# Side-chain swaps in an antibody Fv against a DUF3303 domain-containing protein

The starting design is an antibody Fv that sits across a helix and a neighboring strand of its target, a DUF3303 domain-containing protein. All structures and binding effects here are computed predictions rather than bench measurements.

Target: MPYLLVNIYFPPHKGQEIGKKTLEVFQKFPEDPSIAKRVLQGAVMRTKNGILSMSVSEIPEGKLEEAIDRTNELLDAFSEIEGVNAEVLTVATLVEAMEMIGLKMPS

Starting design: VH: QVQLQQSGPRLVRPSQTLSLTCAISGDSITNGPNLWSWIRQSPSRGLEWLGRTLVFKKPTNKYAVSVESRITVNPDTSRNQFTLQLNSVTPEDTALYYCARHNMVHGRGYDRDYWGQGTLVTVSS VL: QSALTQPASVSGSPGQSITISCTGTSSDVELLKNVHWYQQHPDKAPKVLLYEVNKRASGVSSRFSGSKSGNTASLTISGLQAEDQADYHCQSSDSNFRGVFGGGTKLTVL

In silico complex, binder last:
Amino acid sequence: MPYLLVNIYFPPHKGQEIGKKTLEVFQKFPEDPSIAKRVLQGAVMRTKNGILSMSVSEIPEGKLEEAIDRTNELLDAFSEIEGVNAEVLTVATLVEAMEMIGLKMPS
Amino acid sequence: QVQLQQSGPRLVRPSQTLSLTCAISGDSITNGPNLWSWIRQSPSRGLEWLGRTLVFKKPTNKYAVSVESRITVNPDTSRNQFTLQLNSVTPEDTALYYCARHNMVHGRGYDRDYWGQGTLVTVSS
Amino acid sequence: QSALTQPASVSGSPGQSITISCTGTSSDVELLKNVHWYQQHPDKAPKVLLYEVNKRASGVSSRFSGSKSGNTASLTISGLQAEDQADYHCQSSDSNFRGVFGGGTKLTVL
Repeated sequence: MPYLLVNIYFPPHKGQEIGKKTLEVFQKFPEDPSIAKRVLQGAVMRTKNGILSMSVSEIPEGKLEEAIDRTNELLDAFSEIEGVNAEVLTVATLVEAMEMIGLKMPS
Repeated sequence: QVQLQQSGPRLVRPSQTLSLTCAISGDSITNGPNLWSWIRQSPSRGLEWLGRTLVFKKPTNKYAVSVESRITVNPDTSRNQFTLQLNSVTPEDTALYYCARHNMVHGRGYDRDYWGQGTLVTVSS
Repeated sequence: QSALTQPASVSGSPGQSITISCTGTSSDVELLKNVHWYQQHPDKAPKVLLYEVNKRASGVSSRFSGSKSGNTASLTISGLQAEDQADYHCQSSDSNFRGVFGGGTKLTVL
């Protein structure tokens, strides 16, 4: 089952604007665990590229396209704010990564 | 420098299976969220999207309704390539076949689109 | 028959602006959610010009712009030049994430 990593970078001076937008987005896009189950929502840190907000969701089997489509709509809402950049990645679990190279995790 | 290199036969007999391979360099077929697609082009139908695979541990495939009973797209992660199989071909399957990569994520600054060089496949007796 | 309809041909003179339409003909309300535009010169693979309605691919001139209104997406080429003579294709995805191409438009620069 894939995990979806969503990173949002923004300038530090846009924090209030990002915060308000986040509240709007949560209202418009409430969690739907049948598409994406939240694991980590908005872990925040300062980086050389601005402030990073990192989120991780677990994606049910067969729902990856739907989850990315919903994520795109969410991120489009943030695109109104100058200086916002985002990335979306599919990430493997350690078990999945080991299987891809022909190794099996101990039980 | 993503590159897609196509290979496969250029002449196929009616009722046989058309098989083409697309080899990927400069990227991995498992990098999500990229779509790895087959598209064909003919004078009568223009560009026609045939199908694609999305690979993350398990492939997730989508096919055009017009060919879904005859088509298979298979990723091969160990060889970093993907194949098209089109069964039971007729002369109407004669076309220039392309493989392509594009990304599902909006507004991310990716070049969404890399295409192979094209393979003209003729279906004829 | 494609669910995306384009005019078969359009023409214009150097310096003019032209618009190529791409109209959804399906009941699928998601079909024109995100439209991409490709330019194809003779004997070449298609090359993306615009993605996500109005975003230009790397290296694409600002003379190319895109818009969407209702059930129609539009590609506009301003300041038409001889090298713009090519085929132009719109592409989208349906609600089941299947790709759809329009029928294509041959642009002739007079």

Numbering is sequential along each chain, and "heavy" and "light" always mark binder residues.

The target helix is acidic. Its Glu65 forms a salt bridge with heavy Arg52, its Asp69 and Glu73 pair with light Lys33, and light Phe97 lies along it. Heavy CDR-H3 hydrogen-bonds through its backbone to target Asn72, while heavy Phe56 rests on the strand at target Thr90 and Val91.

## 1. Heavy P33L

Heavy Pro33, in CDR-H1, leans on target Ile68. As a result of P33L, predicted affinity increases, and the variant becomes the baseline. The leucine settles against target Val88 and Thr90, probably because its longer nonpolar side chain covers strand surface that proline cannot reach.

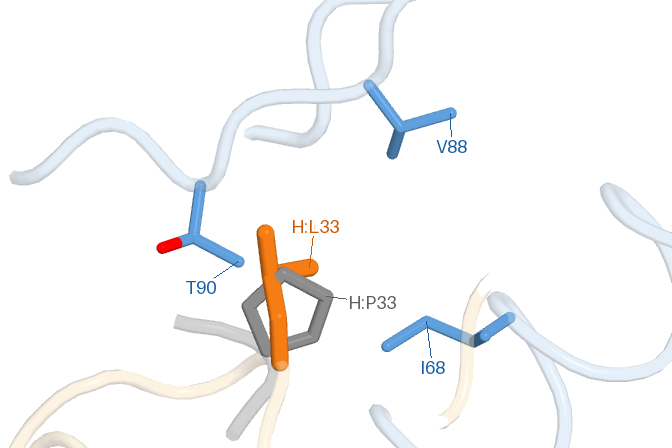
Heavy P33L, with the old side chain gray, the new one orange, and target Ile68, Val88 and Thr90 blue. Each close-up shows one of several predicted models, with close polar atoms joined by dashes; some don't hold up in repeat predictions, and the text doesn't count them.

## 2. Heavy L33V

This trial shortens heavy Leu33, now on target Val88 and Thr90, to valine. Checked in silico, L33V looks like a wash, so leucine stays. Valine only grazes target Ile68, Val88 and Thr90, which suggests that close strand packing is not the whole reason leucine beats proline.

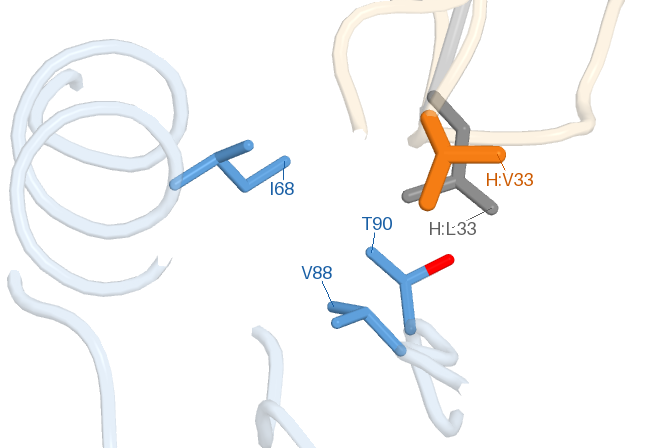
Heavy L33V beside target Ile68, Val88 and Thr90.

## 3. Heavy F56T

In the baseline, heavy Phe56 of CDR-H2 nestles among target Pro2, Leu64, Thr90 and Ala92. Predicted binding by the F56T variant trails the baseline by a wide margin. No reliable bound arrangement emerges, so there are no new contacts to read. Threonine is likely too small and polar for this mostly nonpolar patch.

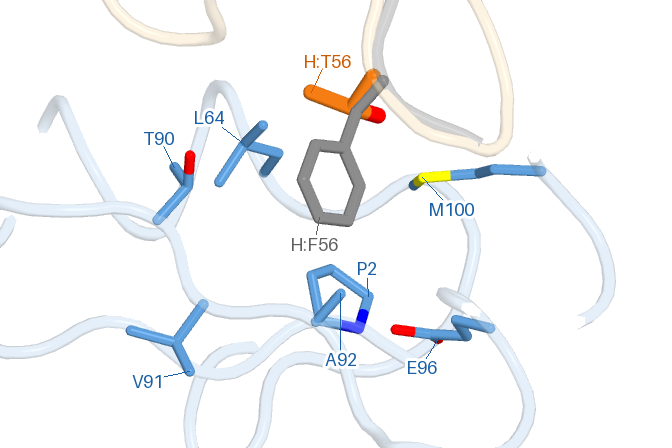
Heavy F56T overlaid on the baseline pose, with target Pro2, Leu64, Thr90 and Ala92.

## 4. Light F97Y

Light Phe97, in CDR-L3, lies across target Glu65, Glu66 and Asp69, and tyrosine adds a hydroxyl to its ring. The F97Y variant's modelled affinity is maintained, and the baseline keeps phenylalanine. Tyrosine preserves the packing and hydrogen-bonds to target Asp69, a bond that may only repay the cost of displacing water.

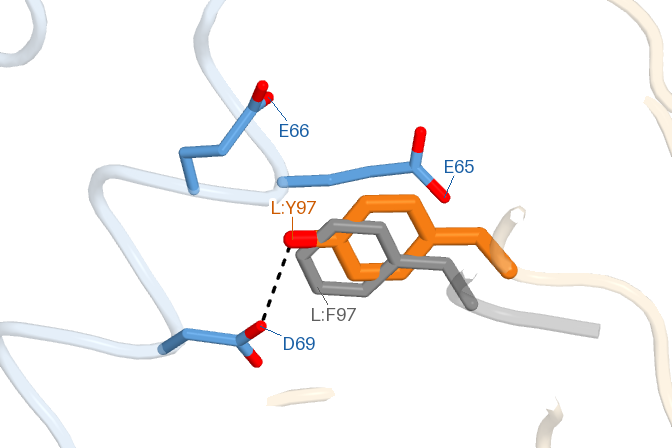
Light F97Y with target Glu65, Glu66 and Asp69.

## 5. Heavy K57V

Heavy Lys57, in CDR-H2, just brushes target Glu96 and Glu99. The computed verdict on K57V is an equivalent binder, so lysine remains. Valine rests against target Glu96 and Met100. Elsewhere, heavy Leu35 picks up target Glu65, while heavy His106 stops packing against target Asp76. These gains and losses plausibly cancel.

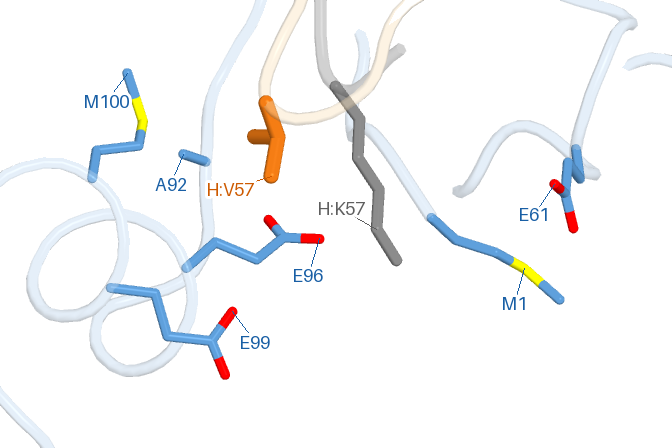
Heavy K57V with target residues including Glu96, Glu99 and Met100.

## 6. Heavy H106S

Heavy His106, in CDR-H3, packs against and hydrogen-bonds to target Asn72 and Asp76. For binding to the target, H106S is predicted to be detrimental. Serine keeps the packing and backbone bond to target Asn72 and adds a hydrogen bond there, but loses target Asp76. Light Phe97 also slips off target Asp69. Histidine's longer reach along the helix seems to matter.

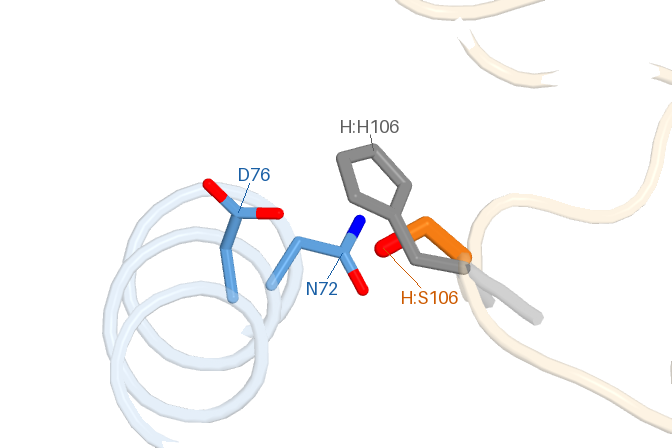
Heavy H106S with target Asn72 and Asp76.

## 7. Light F97V

Here valine replaces the light Phe97 ring that spans target Glu65, Glu66 and Asp69. As a result of F97V, expected affinity decreases sharply. Only a faint contact with target Glu65 survives. Since tyrosine is tolerated, the position probably needs a broad, flat surface against the carbon portions of these acidic side chains.

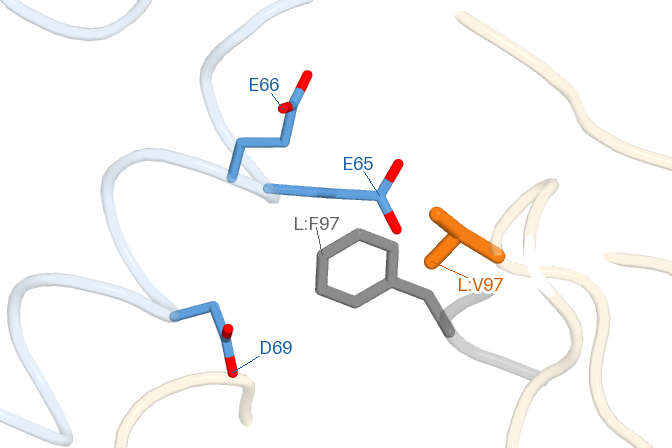
Light F97V beside target Glu65, Glu66 and Asp69.

## 8. Heavy F56M

Methionine takes the place of heavy Phe56 among target Pro2, Leu64, Thr90 and Ala92. In silico, F56M looks like a major downgrade, and the variant cannot be placed on the target with confidence. Taken with threonine, this suggests that the rigid ring's shape matters and hydrophobicity alone is not enough.

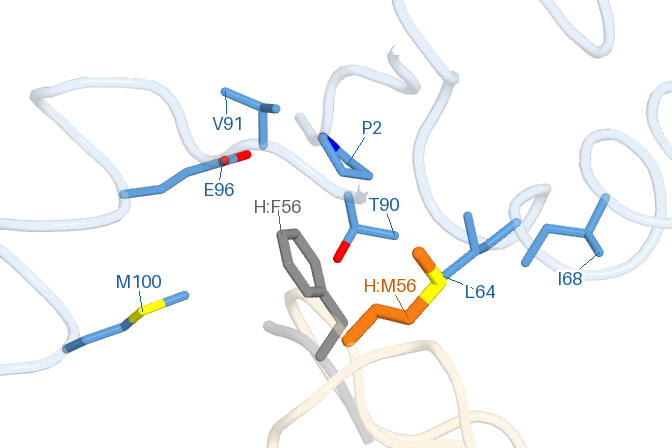
Heavy F56M overlaid on the baseline pose, with target Pro2, Leu64, Thr90 and Val91.

## 9. Heavy V105W

Heavy Val105, in CDR-H3, sits on target Val88, and tryptophan is far bulkier. Modelled binding by the V105W variant trails that of the baseline. The indole spreads over target Asn72, Leu75, Ala86, Glu87 and Val88, but heavy His106 loses its backbone bond to target Asn72 and its hold on target Asp76. The extra packing apparently comes at the price of dislodging a useful neighbor.

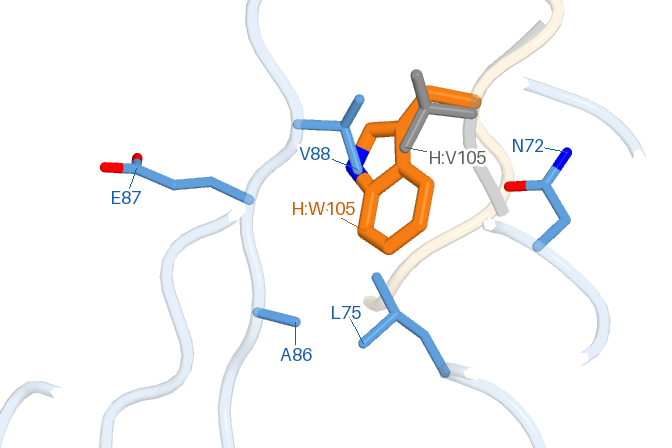
Heavy V105W with target Asn72, Leu75, Ala86, Glu87 and Val88.

## 10. Heavy G32V

Heavy Gly32, in CDR-H1, skims target Leu64, Ile68 and Thr90. The G32V variant's predicted affinity decreases. Valine retains only a glancing contact with target Thr90. Having no side chain, glycine may allow a close approach or a backbone bend that a branched residue resists.

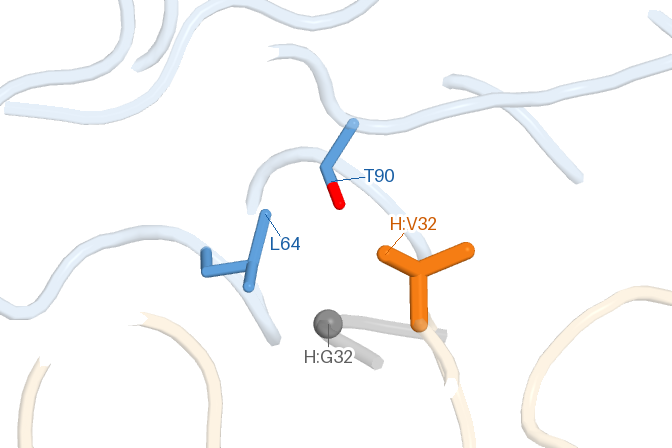
Heavy G32V with target Leu64 and Thr90.

## 11. Heavy G32F

The same heavy Gly32, loosely touching target Leu64, Ile68 and Thr90, now becomes phenylalanine. The computed verdict on G32F is a severely impaired binder, with no dependable bound structure. A larger side chain faring worse than valine fits the idea that there is little room here.

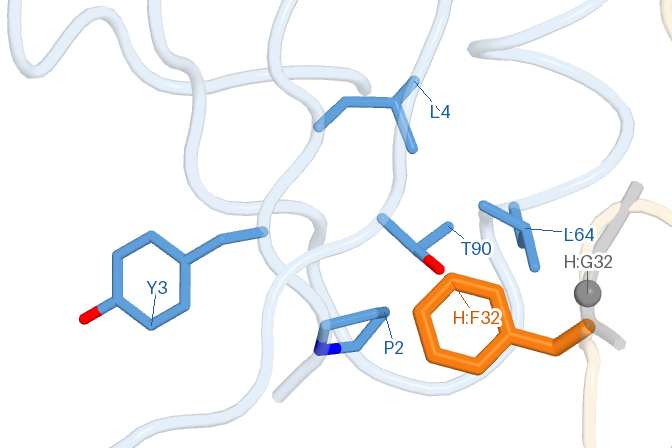
Heavy G32F with target Pro2, Tyr3, Leu4, Leu64 and Thr90.

## 12. Heavy L54V

Heavy Leu54, in CDR-H2, presses against target Glu65 in the baseline. For predicted binding, L54V is detrimental. Valine loses that contact and scarcely reaches target Leu64, so it is probably too short to fill the gap to the helix.

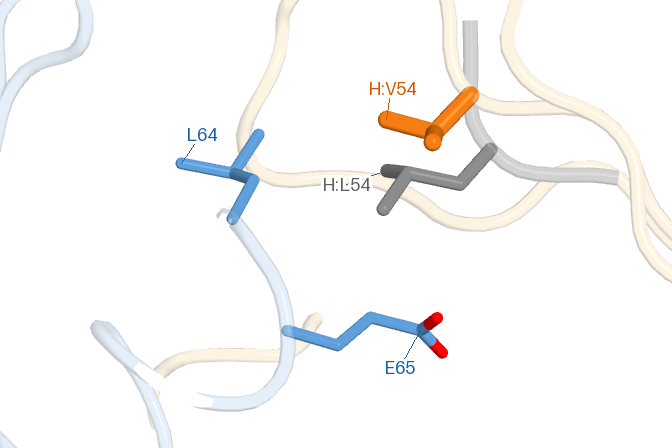
Heavy L54V with target Leu64 and Glu65.

## 13. Heavy L54F

This swap puts a larger side chain where heavy Leu54 meets target Glu65. As a result of L54F, modelled affinity decreases. The ring lands on target Leu64, and the interface shifts. Heavy Lys62 gains a salt bridge to target Glu65, heavy Val105 meets target Ile68, and light Asn34 hydrogen-bonds to target Asp69.

Meanwhile, heavy Leu33 leaves target Thr90, and heavy His106 loses its packing against target Asn72 and its bond to target Asp76. With valine also behind, leucine looks like the size that fits.

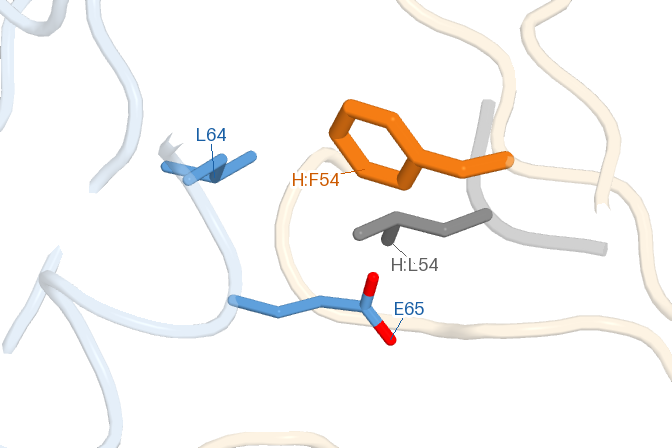
Heavy L54F beside target Leu64 and Glu65.

## 14. Light E30R

Light Glu30, in CDR-L1, makes no consistent contact in the baseline, though in the starting design it lies near target Asp69. Checked in silico, E30R looks like an upgrade, and it joins the baseline. Arginine forms a salt bridge with target Asp69, so the charge reversal likely turns repulsion into attraction.

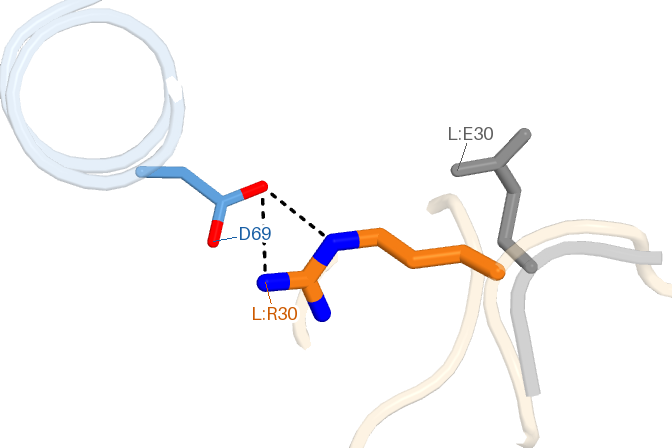
Light E30R with target Asp69, the earlier binder overlaid on the variant's pose.

## 15. Heavy T60D

Heavy Thr60, in CDR-H2, has no lasting contact with the target. Predicted binding by the T60D variant surpasses that of the baseline, and the swap is carried forward. Aspartate merely brushes target Gly62, in a loop, and the contacts do not explain the gain.

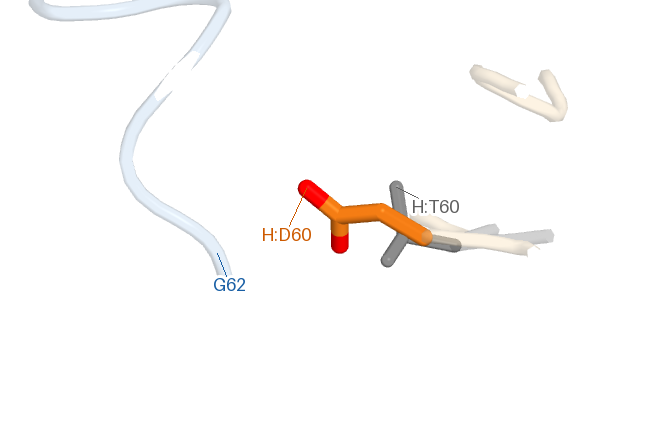
Heavy T60D with target Gly62.

## 16. Heavy M104R

Heavy Met104, in CDR-H3, lies against target Glu65 and Ile68, with its backbone bonded to target Asn72. The M104R variant's computed affinity falls steeply, so methionine stays. Arginine keeps the Ile68 contact and the backbone bond, but loses the packing against target Glu65 and forms no salt bridge. The likely cost is a partly buried charge without a partner.

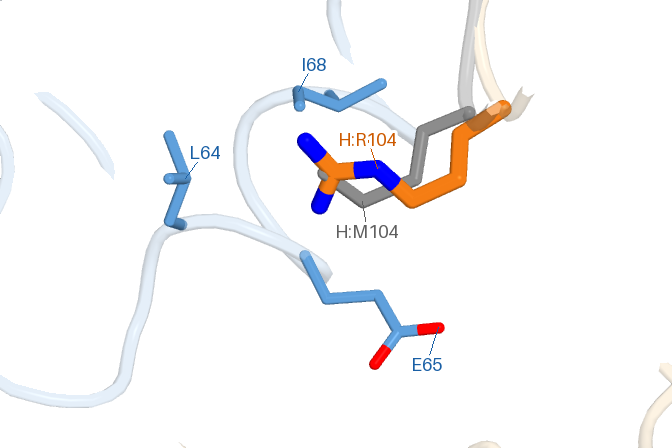
Heavy M104R with target Leu64, Glu65 and Ile68.

## The resulting design

The best design carries heavy P33L/T60D and light E30R. It is predicted to bind far better than the start, with moderate confidence in the modelled interface.

Final design: VH: QVQLQQSGPRLVRPSQTLSLTCAISGDSITNGLNLWSWIRQSPSRGLEWLGRTLVFKKPDNKYAVSVESRITVNPDTSRNQFTLQLNSVTPEDTALYYCARHNMVHGRGYDRDYWGQGTLVTVSS VL: QSALTQPASVSGSPGQSITISCTGTSSDVRLLKNVHWYQQHPDKAPKVLLYEVNKRASGVSSRFSGSKSGNTASLTISGLQAEDQADYHCQSSDSNFRGVFGGGTKLTVL

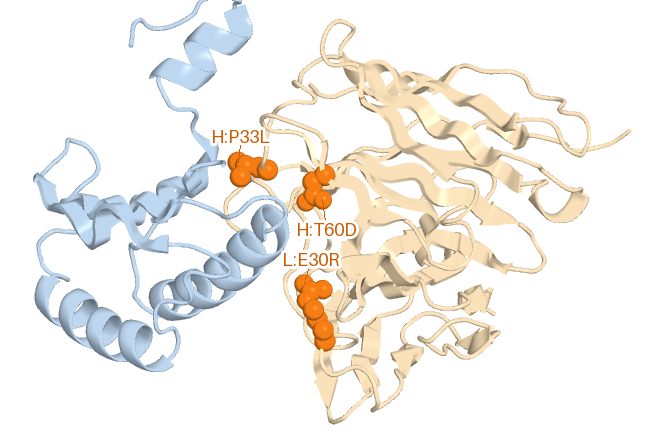
The final complex, with the target pale blue, the binder pale orange, and heavy P33L/T60D and light E30R as orange spheres.

## What this target wants

The predictions favor aromatic rings at heavy 56 and light 97: phenylalanine on the patch around target Pro2 and Thr90, and phenylalanine or tyrosine along the acidic helix. They also favor nonpolar side chains of fitting size, namely heavy Met104, Leu54 and Val105, with leucine or valine at heavy 33. Heavy 32 does best as glycine, and heavy 106, at target Asn72, prefers histidine to serine. Heavy 57 accepts lysine or valine, and aspartate is favored at heavy 60 for unclear reasons.

Positive charge is favored where it can pair with an acid, as light Arg30 does with target Asp69. In the final model, heavy Arg52, Lys57 and Lys58 and light Lys33 and Lys55 also form salt bridges. The predictions argue against removing either ring, putting arginine at heavy 104, shortening heavy 54 or 106, or adding bulk at heavy 32, 54 or 105, even when that bulk brings new contacts.